Scientist: The target is archaeal translation initiation factor 5A: MSQEQVEAKHFKKGSYIMIDEVPCRVVDNAKSAPGKHGHLKCKIEAIGIIDNKKRMIMKPGPAKIPSPIVDKRVGQVVSISGDTAQLMDMTTYELFETQIPDEFKSAVQEGKEVDYWVIATVKAIMGVR

The starting binder is a nanobody: EVQLAESGGGLVEPGGSLRLSCAASGRISKVNLMGWGRQAPGKQRELVATITSGGVTNYVDSVKGRFTISRDNAKNTVYLQMNSLKPEDTAVYYCNAIAKLYSGKLVTSWGQGTQVTVSS

Here is the predicted structure of the unmutated complex.
Amino acid sequence: MSQEQVEAKHFKKGSYIMIDEVPCRVVDNAKSAPGKHGHLKCKIEAIGIIDNKKRMIMKPGPAKIPSPIVDKRVGQVVSISGDTAQLMDMTTYELFETQIPDEFKSAVQEGKEVDYWVIATVKAIMGVR
Amino acid sequence: EVQLAESGGGLVEPGGSLRLSCAASGRISKVNLMGWGRQAPGKQRELVATITSGGVTNYVDSVKGRFTISRDNAKNTVYLQMNSLKPEDTAVYYCNAIAKLYSGKLVTSWGQGTQVTVSS
Repeated sequence: MSQEQVEAKHFKKGSYIMIDEVPCRVVDNAKSAPGKHGHLKCKIEAIGIIDNKKRMIMKPGPAKIPSPIVDKRVGQVVSISGDTAQLMDMTTYELFETQIPDEFKSAVQEGKEVDYWVIATVKAIMGVR
Repeated sequence: EVQLAESGGGLVEPGGSLRLSCAASGRISKVNLMGWGRQAPGKQRELVATITSGGVTNYVDSVKGRFTISRDNAKNTVYLQMNSLKPEDTAVYYCNAIAKLYSGKLVTSWGQGTQVTVSS
């Protein structure tokens, strides 16, 4: 399963949430008095896991929102071409390419192991070992 | 496209040593990564050690301090010095290489394997 449907009221800080098809980590879920239609309103603030952009949505508490499943893996850097790294998964030995985040550009080097996440359909470097 | 030739396996007593070697050949411009995997009976193949063309090494925890990987870039040859061998090290050891072909494409290749048996 790559994601599950979660009611807006159940997202907590640190939960994963899809906003406009972008995987995000929740940073706040402020609940407010019901509007004129009687449902608790949830103001969910989240930051894109990959792009680091802040997002905010307002939903009734029972509204269902996709929550992505994060698969955490280890890869080894095989080569680097510009801003792109070619990685090998250390369990499956699959080769793939991904962008090197700016914060890791000095640390990502041939032979280094990296932590990467599979989120929805995206593979993203999250740490360098 | 890439040919790998392993050697050096055999039967050894616990505590003994073996040295594996593997030469890569073919229509390749660079061998970016060489390494060794192993597969014990009834188990999945696991990575043991890797070494980059620049000499950066990685090991699985179970072999750290006992196994040493090295390479001779001029011969496109990788070595695995295996010391303090244990029965748990019994497996078929496979040479691995990730090479850039003249086309620029990266490919992964595995050898045919060499048997290592550690028993009293």

Where do they meet?

Colleague: Mostly on the target's strands. Numbering each chain sequentially, the binder's CDR3 residue I98 lies against target V78, M88 and L95, while its framework residues L47 and W110 meet target Y93. Binder T50 hydrogen-bonds to target Q76, and binder K30 forms a salt bridge with target E110. All structures and binding outcomes here are computed, not measured.

Scientist: Is the variant with N58L in CDR2 and T108V in CDR3 a weaker or stronger partner?

Colleague: Much stronger, the predictions say. Leucine keeps asparagine's contact with target E113 and also reaches Q76 and M90. Valine settles against target L95, which threonine only grazes. Better nonpolar packing may outweigh the loss of binder K30's salt bridge, though neither swap can take sole credit. Both carry forward.

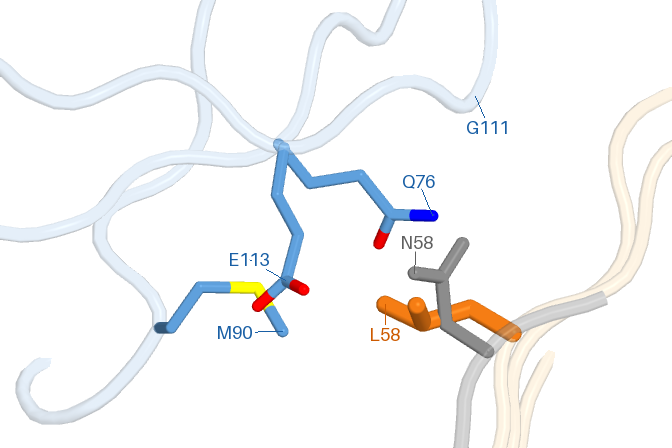
N58L is shown with the old side chain gray, the new one orange, and target Q76, M90, G111 and E113 blue. Here and below, any dashes link polar atoms that lie close in one sampled model; only those that persist from model to model count as bonds in the text.

Scientist: Would that binder bind better or worse after T50L in CDR2 and N96T in CDR3?

Colleague: Far worse, by prediction, and it has no reliable placement. Leucine cannot make threonine's hydrogen bond to target Q76, a plausible cost. Binder N96 only brushes target M88 beforehand, but its replacement could matter too.

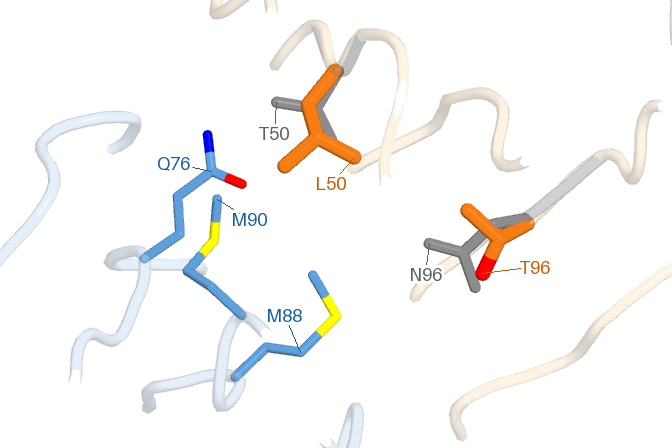
T50L and N96T are overlaid on the earlier pose beside target Q76, M88 and M90.

Scientist: What's T50I, with L106S in CDR3, likely to do to binding?

Colleague: Likely diminish it sharply, with the modelled arrangement left uncertain. Isoleucine branches like threonine but lacks the hydroxyl for target Q76, and serine offers much less surface than the leucine resting on target Q86.

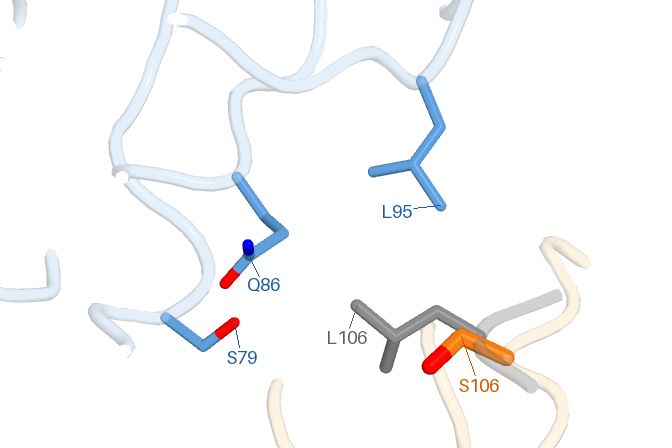
L106S is overlaid on the earlier pose beside target S79, Q86 and L95.

Scientist: Is the variant with N32Y in CDR1 and I98W a weaker or stronger partner?

Colleague: Much weaker, it appears from the predictions, which cannot place it securely. Beforehand, binder N32 touches target V78, and binder I98 fits against target V78, M88 and L95. Two bulky aromatics may overcrowd that patch.

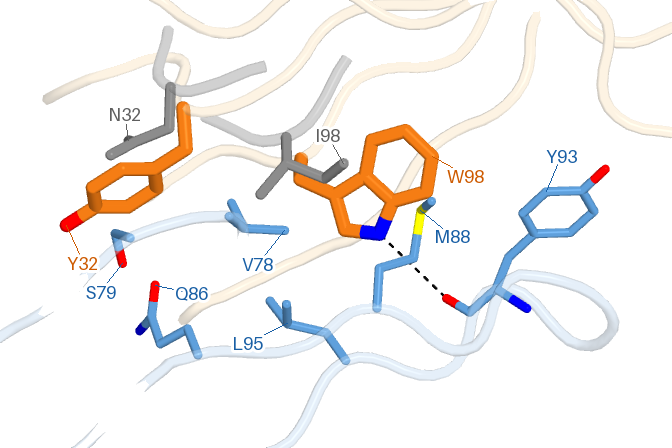
I98W and N32Y appear with target V78, S79, Q86, M88, Y93 and L95.

Scientist: Would the binder bind better or worse after T50Y alone?

Colleague: Far worse, as computed, with no dependable bound structure. Here position 50 is responsible. Tyrosine has a hydroxyl, but at the far end of a large ring, so it probably cannot reproduce threonine's close fit and hydrogen bond with target Q76.

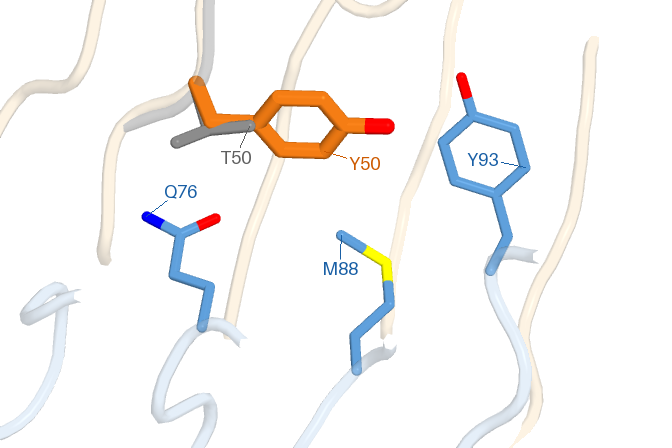
T50Y is overlaid on the earlier pose beside target Q76, M88 and Y93.

Scientist: What's T50Y likely to do together with V108I?

Colleague: Greatly diminish predicted binding, again leaving the placement uncertain. Isoleucine adds a carbon where valine meets target L95, but brings no evident rescue. Since T50Y is damaging alone, this says little about V108I.

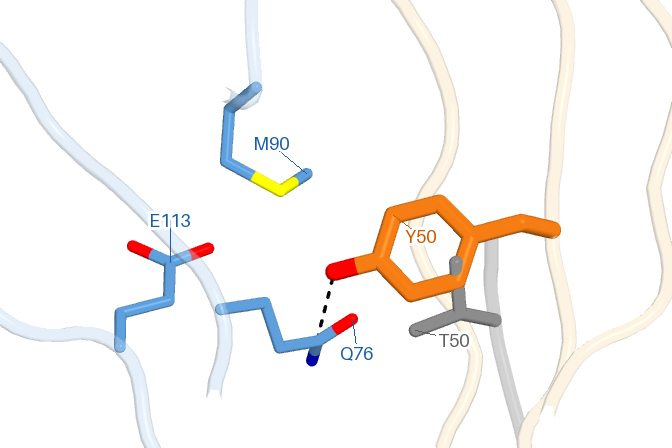
T50Y appears with target Q76, M90 and E113.

Scientist: Is the I98V variant a weaker or stronger partner?

Colleague: Stronger, the predictions suggest, so it becomes the best design so far. Valine keeps target V78 and L95 but gives up M88, and binder T50 loses its packing against target Q76. The contacts don't explain the gain, though a smaller side chain might ease crowding.

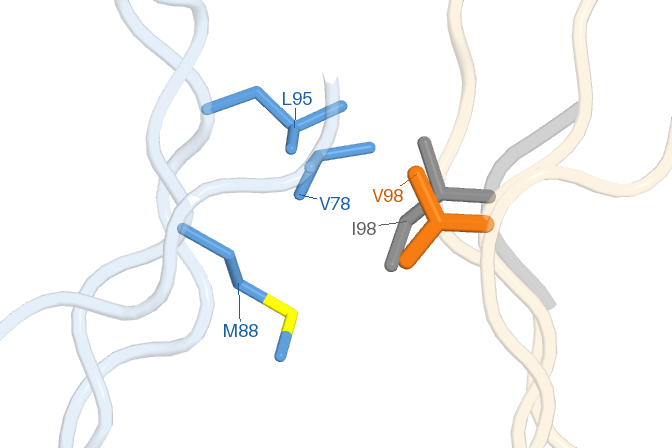
I98V appears with target V78, M88 and L95.

Scientist: Would this binder bind better or worse after L58F and V98L?

Colleague: Much worse, by prediction, with no trustworthy new contacts. Beforehand, binder L58 touches target E113, and binder V98 meets target V78 and L95. Both swaps add bulk, and leucine's longer, differently branched shape may fit poorly in valine's place.

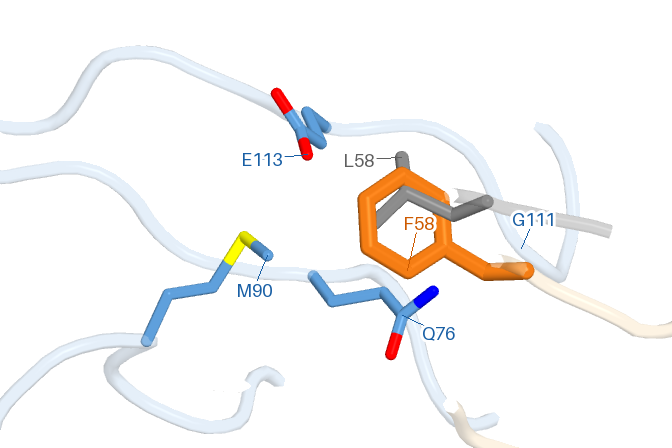
L58F appears with target Q76, M90, G111 and E113.

Scientist: What are L58V and L106R likely to do to binding?

Colleague: Likely diminish it greatly, as modelled. Valine retains target E113, but arginine keeps only Q86 of leucine's target partners, losing L95. Binder R45 also loses a backbone hydrogen bond to target Y93. A charge beside the nonpolar patch may be costly, although the swaps aren't separated.

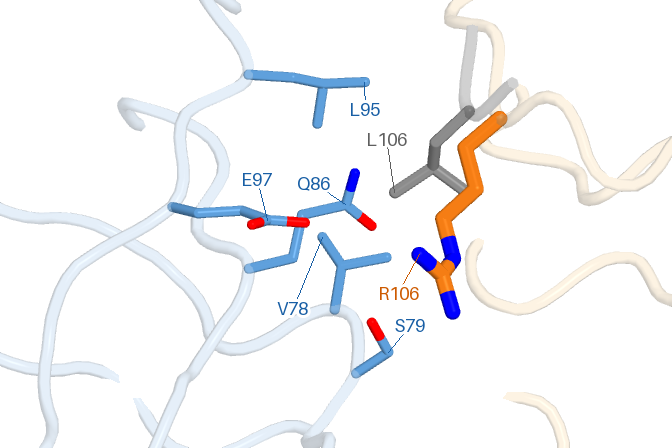
L106R appears with target V78, S79, Q86, L95 and E97.

Scientist: Is the variant with T52N in CDR2 and V108D a weaker or stronger partner?

Colleague: Far weaker in the predictions, and its position is unresolved. Binder T52 only skims target E110 and G111, whereas binder V108 rests against target L95. Pressing a charged aspartate against leucine is the likelier problem.

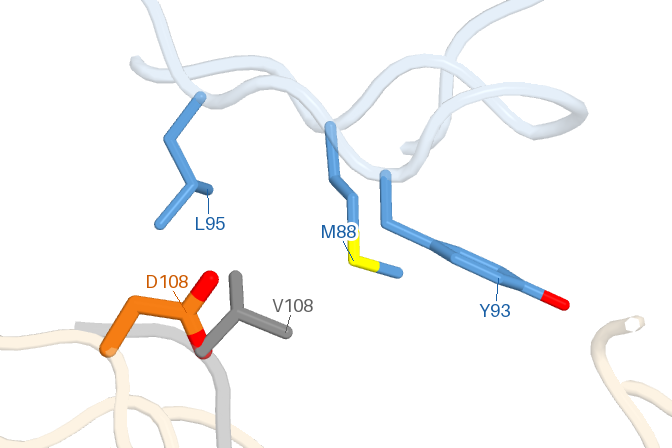
V108D appears with target M88, Y93 and L95.

Scientist: Would the binder bind better or worse after L58V and V98P?

Colleague: Far worse, as computed. Position 58 adds target Q76 and M90 to E113, but proline at 98 loses target V78 while keeping L95, and binder R45's backbone bond to target Y93 disappears. Proline's rigid ring and missing amide hydrogen may distort CDR3.

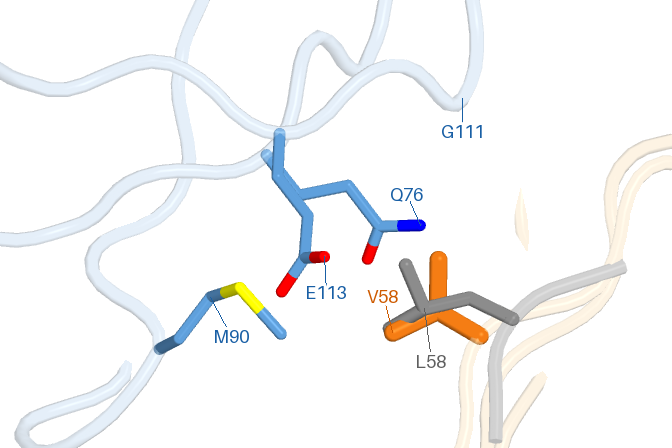
L58V appears with target Q76, M90, G111 and E113.

Scientist: What's L58F alone likely to do to binding?

Colleague: Likely nothing much, by prediction, so leucine stays. Phenylalanine keeps target E113 and adds M90 without evident benefit. That points to V98L, alone or in combination, as the trouble in the earlier pairing with L58F.

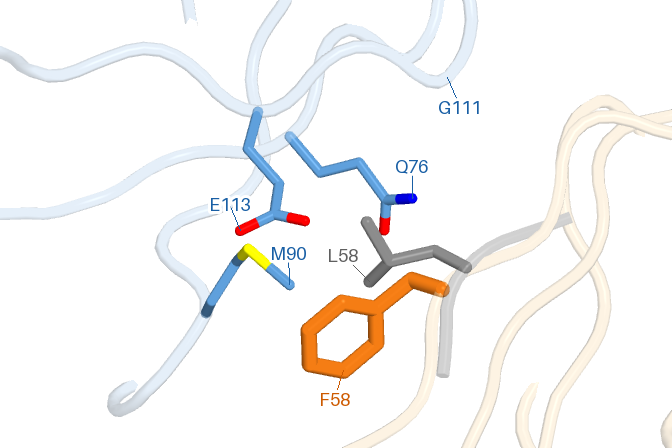
L58F appears with target Q76, M90, G111 and E113.

Scientist: Is the variant with L58Q and L106K a weaker or stronger partner?

Colleague: It is expected to be much weaker, and no convincing complex emerges. Glutamine replaces the leucine beside target E113, and lysine the one against target Q86 and L95. As with arginine, charge at 106 is a suspect, but position 58 changes too.

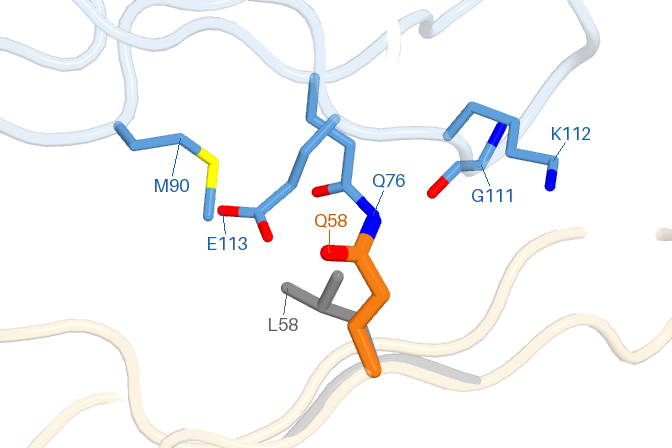
L58Q is overlaid on the earlier pose beside target Q76, M90, G111, K112 and E113.

Scientist: Would the binder bind better or worse after T52S and L106F?

Colleague: Better, the predictions say, and both swaps carry forward. Serine nestles against target E110, which threonine hardly reaches. Phenylalanine keeps target Q86 and trades L95 for V78 and S79. In CDR1, K30 regains its salt bridge to target E110, N32 hydrogen-bonds to target V78's backbone, and L33 touches that valine. The binder may be settling toward V78 and E110, since its R45 and V98 release target Y93 and L95, respectively. Either swap could be responsible.

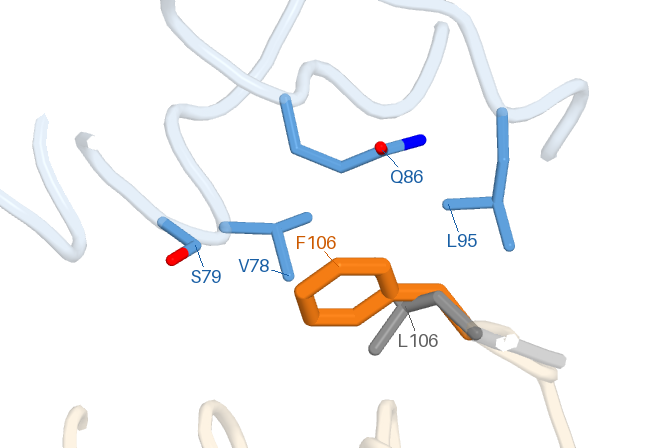
L106F appears with target V78, S79, Q86 and L95.

Scientist: What are L58N and F106Y likely to do to binding?

Colleague: Likely nothing: predicted binding is similar, and the best design so far stands. Both positions keep their contacts, while asparagine adds a hydrogen bond to target G111's backbone and tyrosine one to target S79. These bonds may merely repay the cost of taking polar groups out of water.

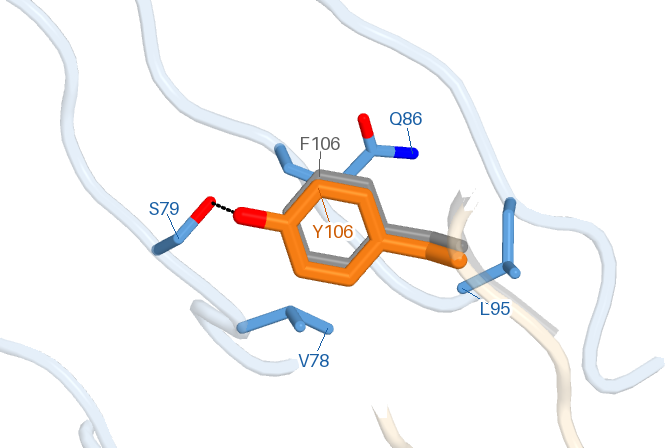
F106Y appears with target V78, S79, Q86 and L95.

Scientist: Is the variant with T50I and S53P, both in CDR2, a weaker or stronger partner?

Colleague: Far weaker, it appears from the modelling, with no settled binding arrangement. Isoleucine removes the hydroxyl that bonds to target Q76. Binder S53 has only glancing contact with target E110, but proline could reshape the loop.

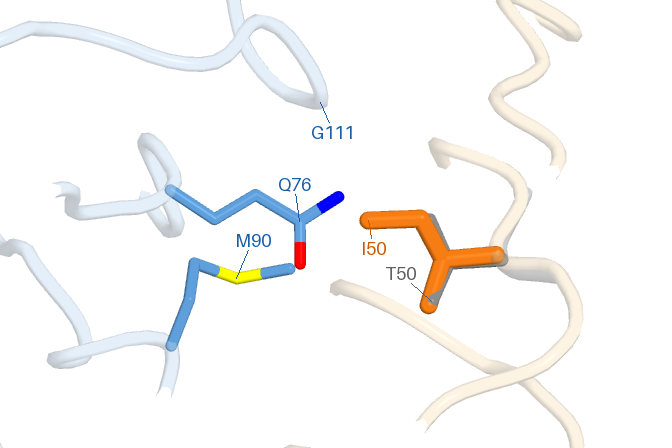
T50I is overlaid on the earlier pose beside target Q76, M90 and G111.

Scientist: Which design comes out best overall?

Colleague: The one carrying T52S, N58L, I98V, L106F and T108V. It is predicted to bind far better than the start, with moderate confidence in its interface: EVQLAESGGGLVEPGGSLRLSCAASGRISKVNLMGWGRQAPGKQRELVATISSGGVTLYVDSVKGRFTISRDNAKNTVYLQMNSLKPEDTAVYYCNAVAKLYSGKFVVSWGQGTQVTVSS

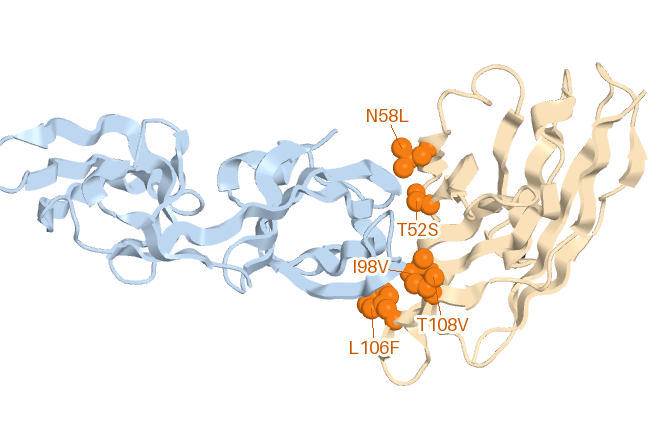
The final complex shows the target in pale blue and the binder in pale orange, with side chains changed from the start as orange spheres.

Scientist: So what does this target want from a binder?

Colleague: The predictions favor compact nonpolar side chains over target V78, M88 and L95, supplied by binder V98 and V108, and an aromatic ring at binder 106 across target V78, S79 and Q86. They favor keeping binder T50 for its hydrogen bond to target Q76, and serine at 52, at least alongside F106. Binder 58, beside target E113, is more permissive, accepting leucine, phenylalanine or, with Y106, asparagine.

Around these, the binder's K30, N32 and L33 engage target E110, V78 and Q76, and its L47 and W110 cover target Y93. The predictions argue against larger residues at binder 50, bulk or proline at 98, serine or positive charge at 106, and aspartate at 108, though most of those warnings come from paired swaps.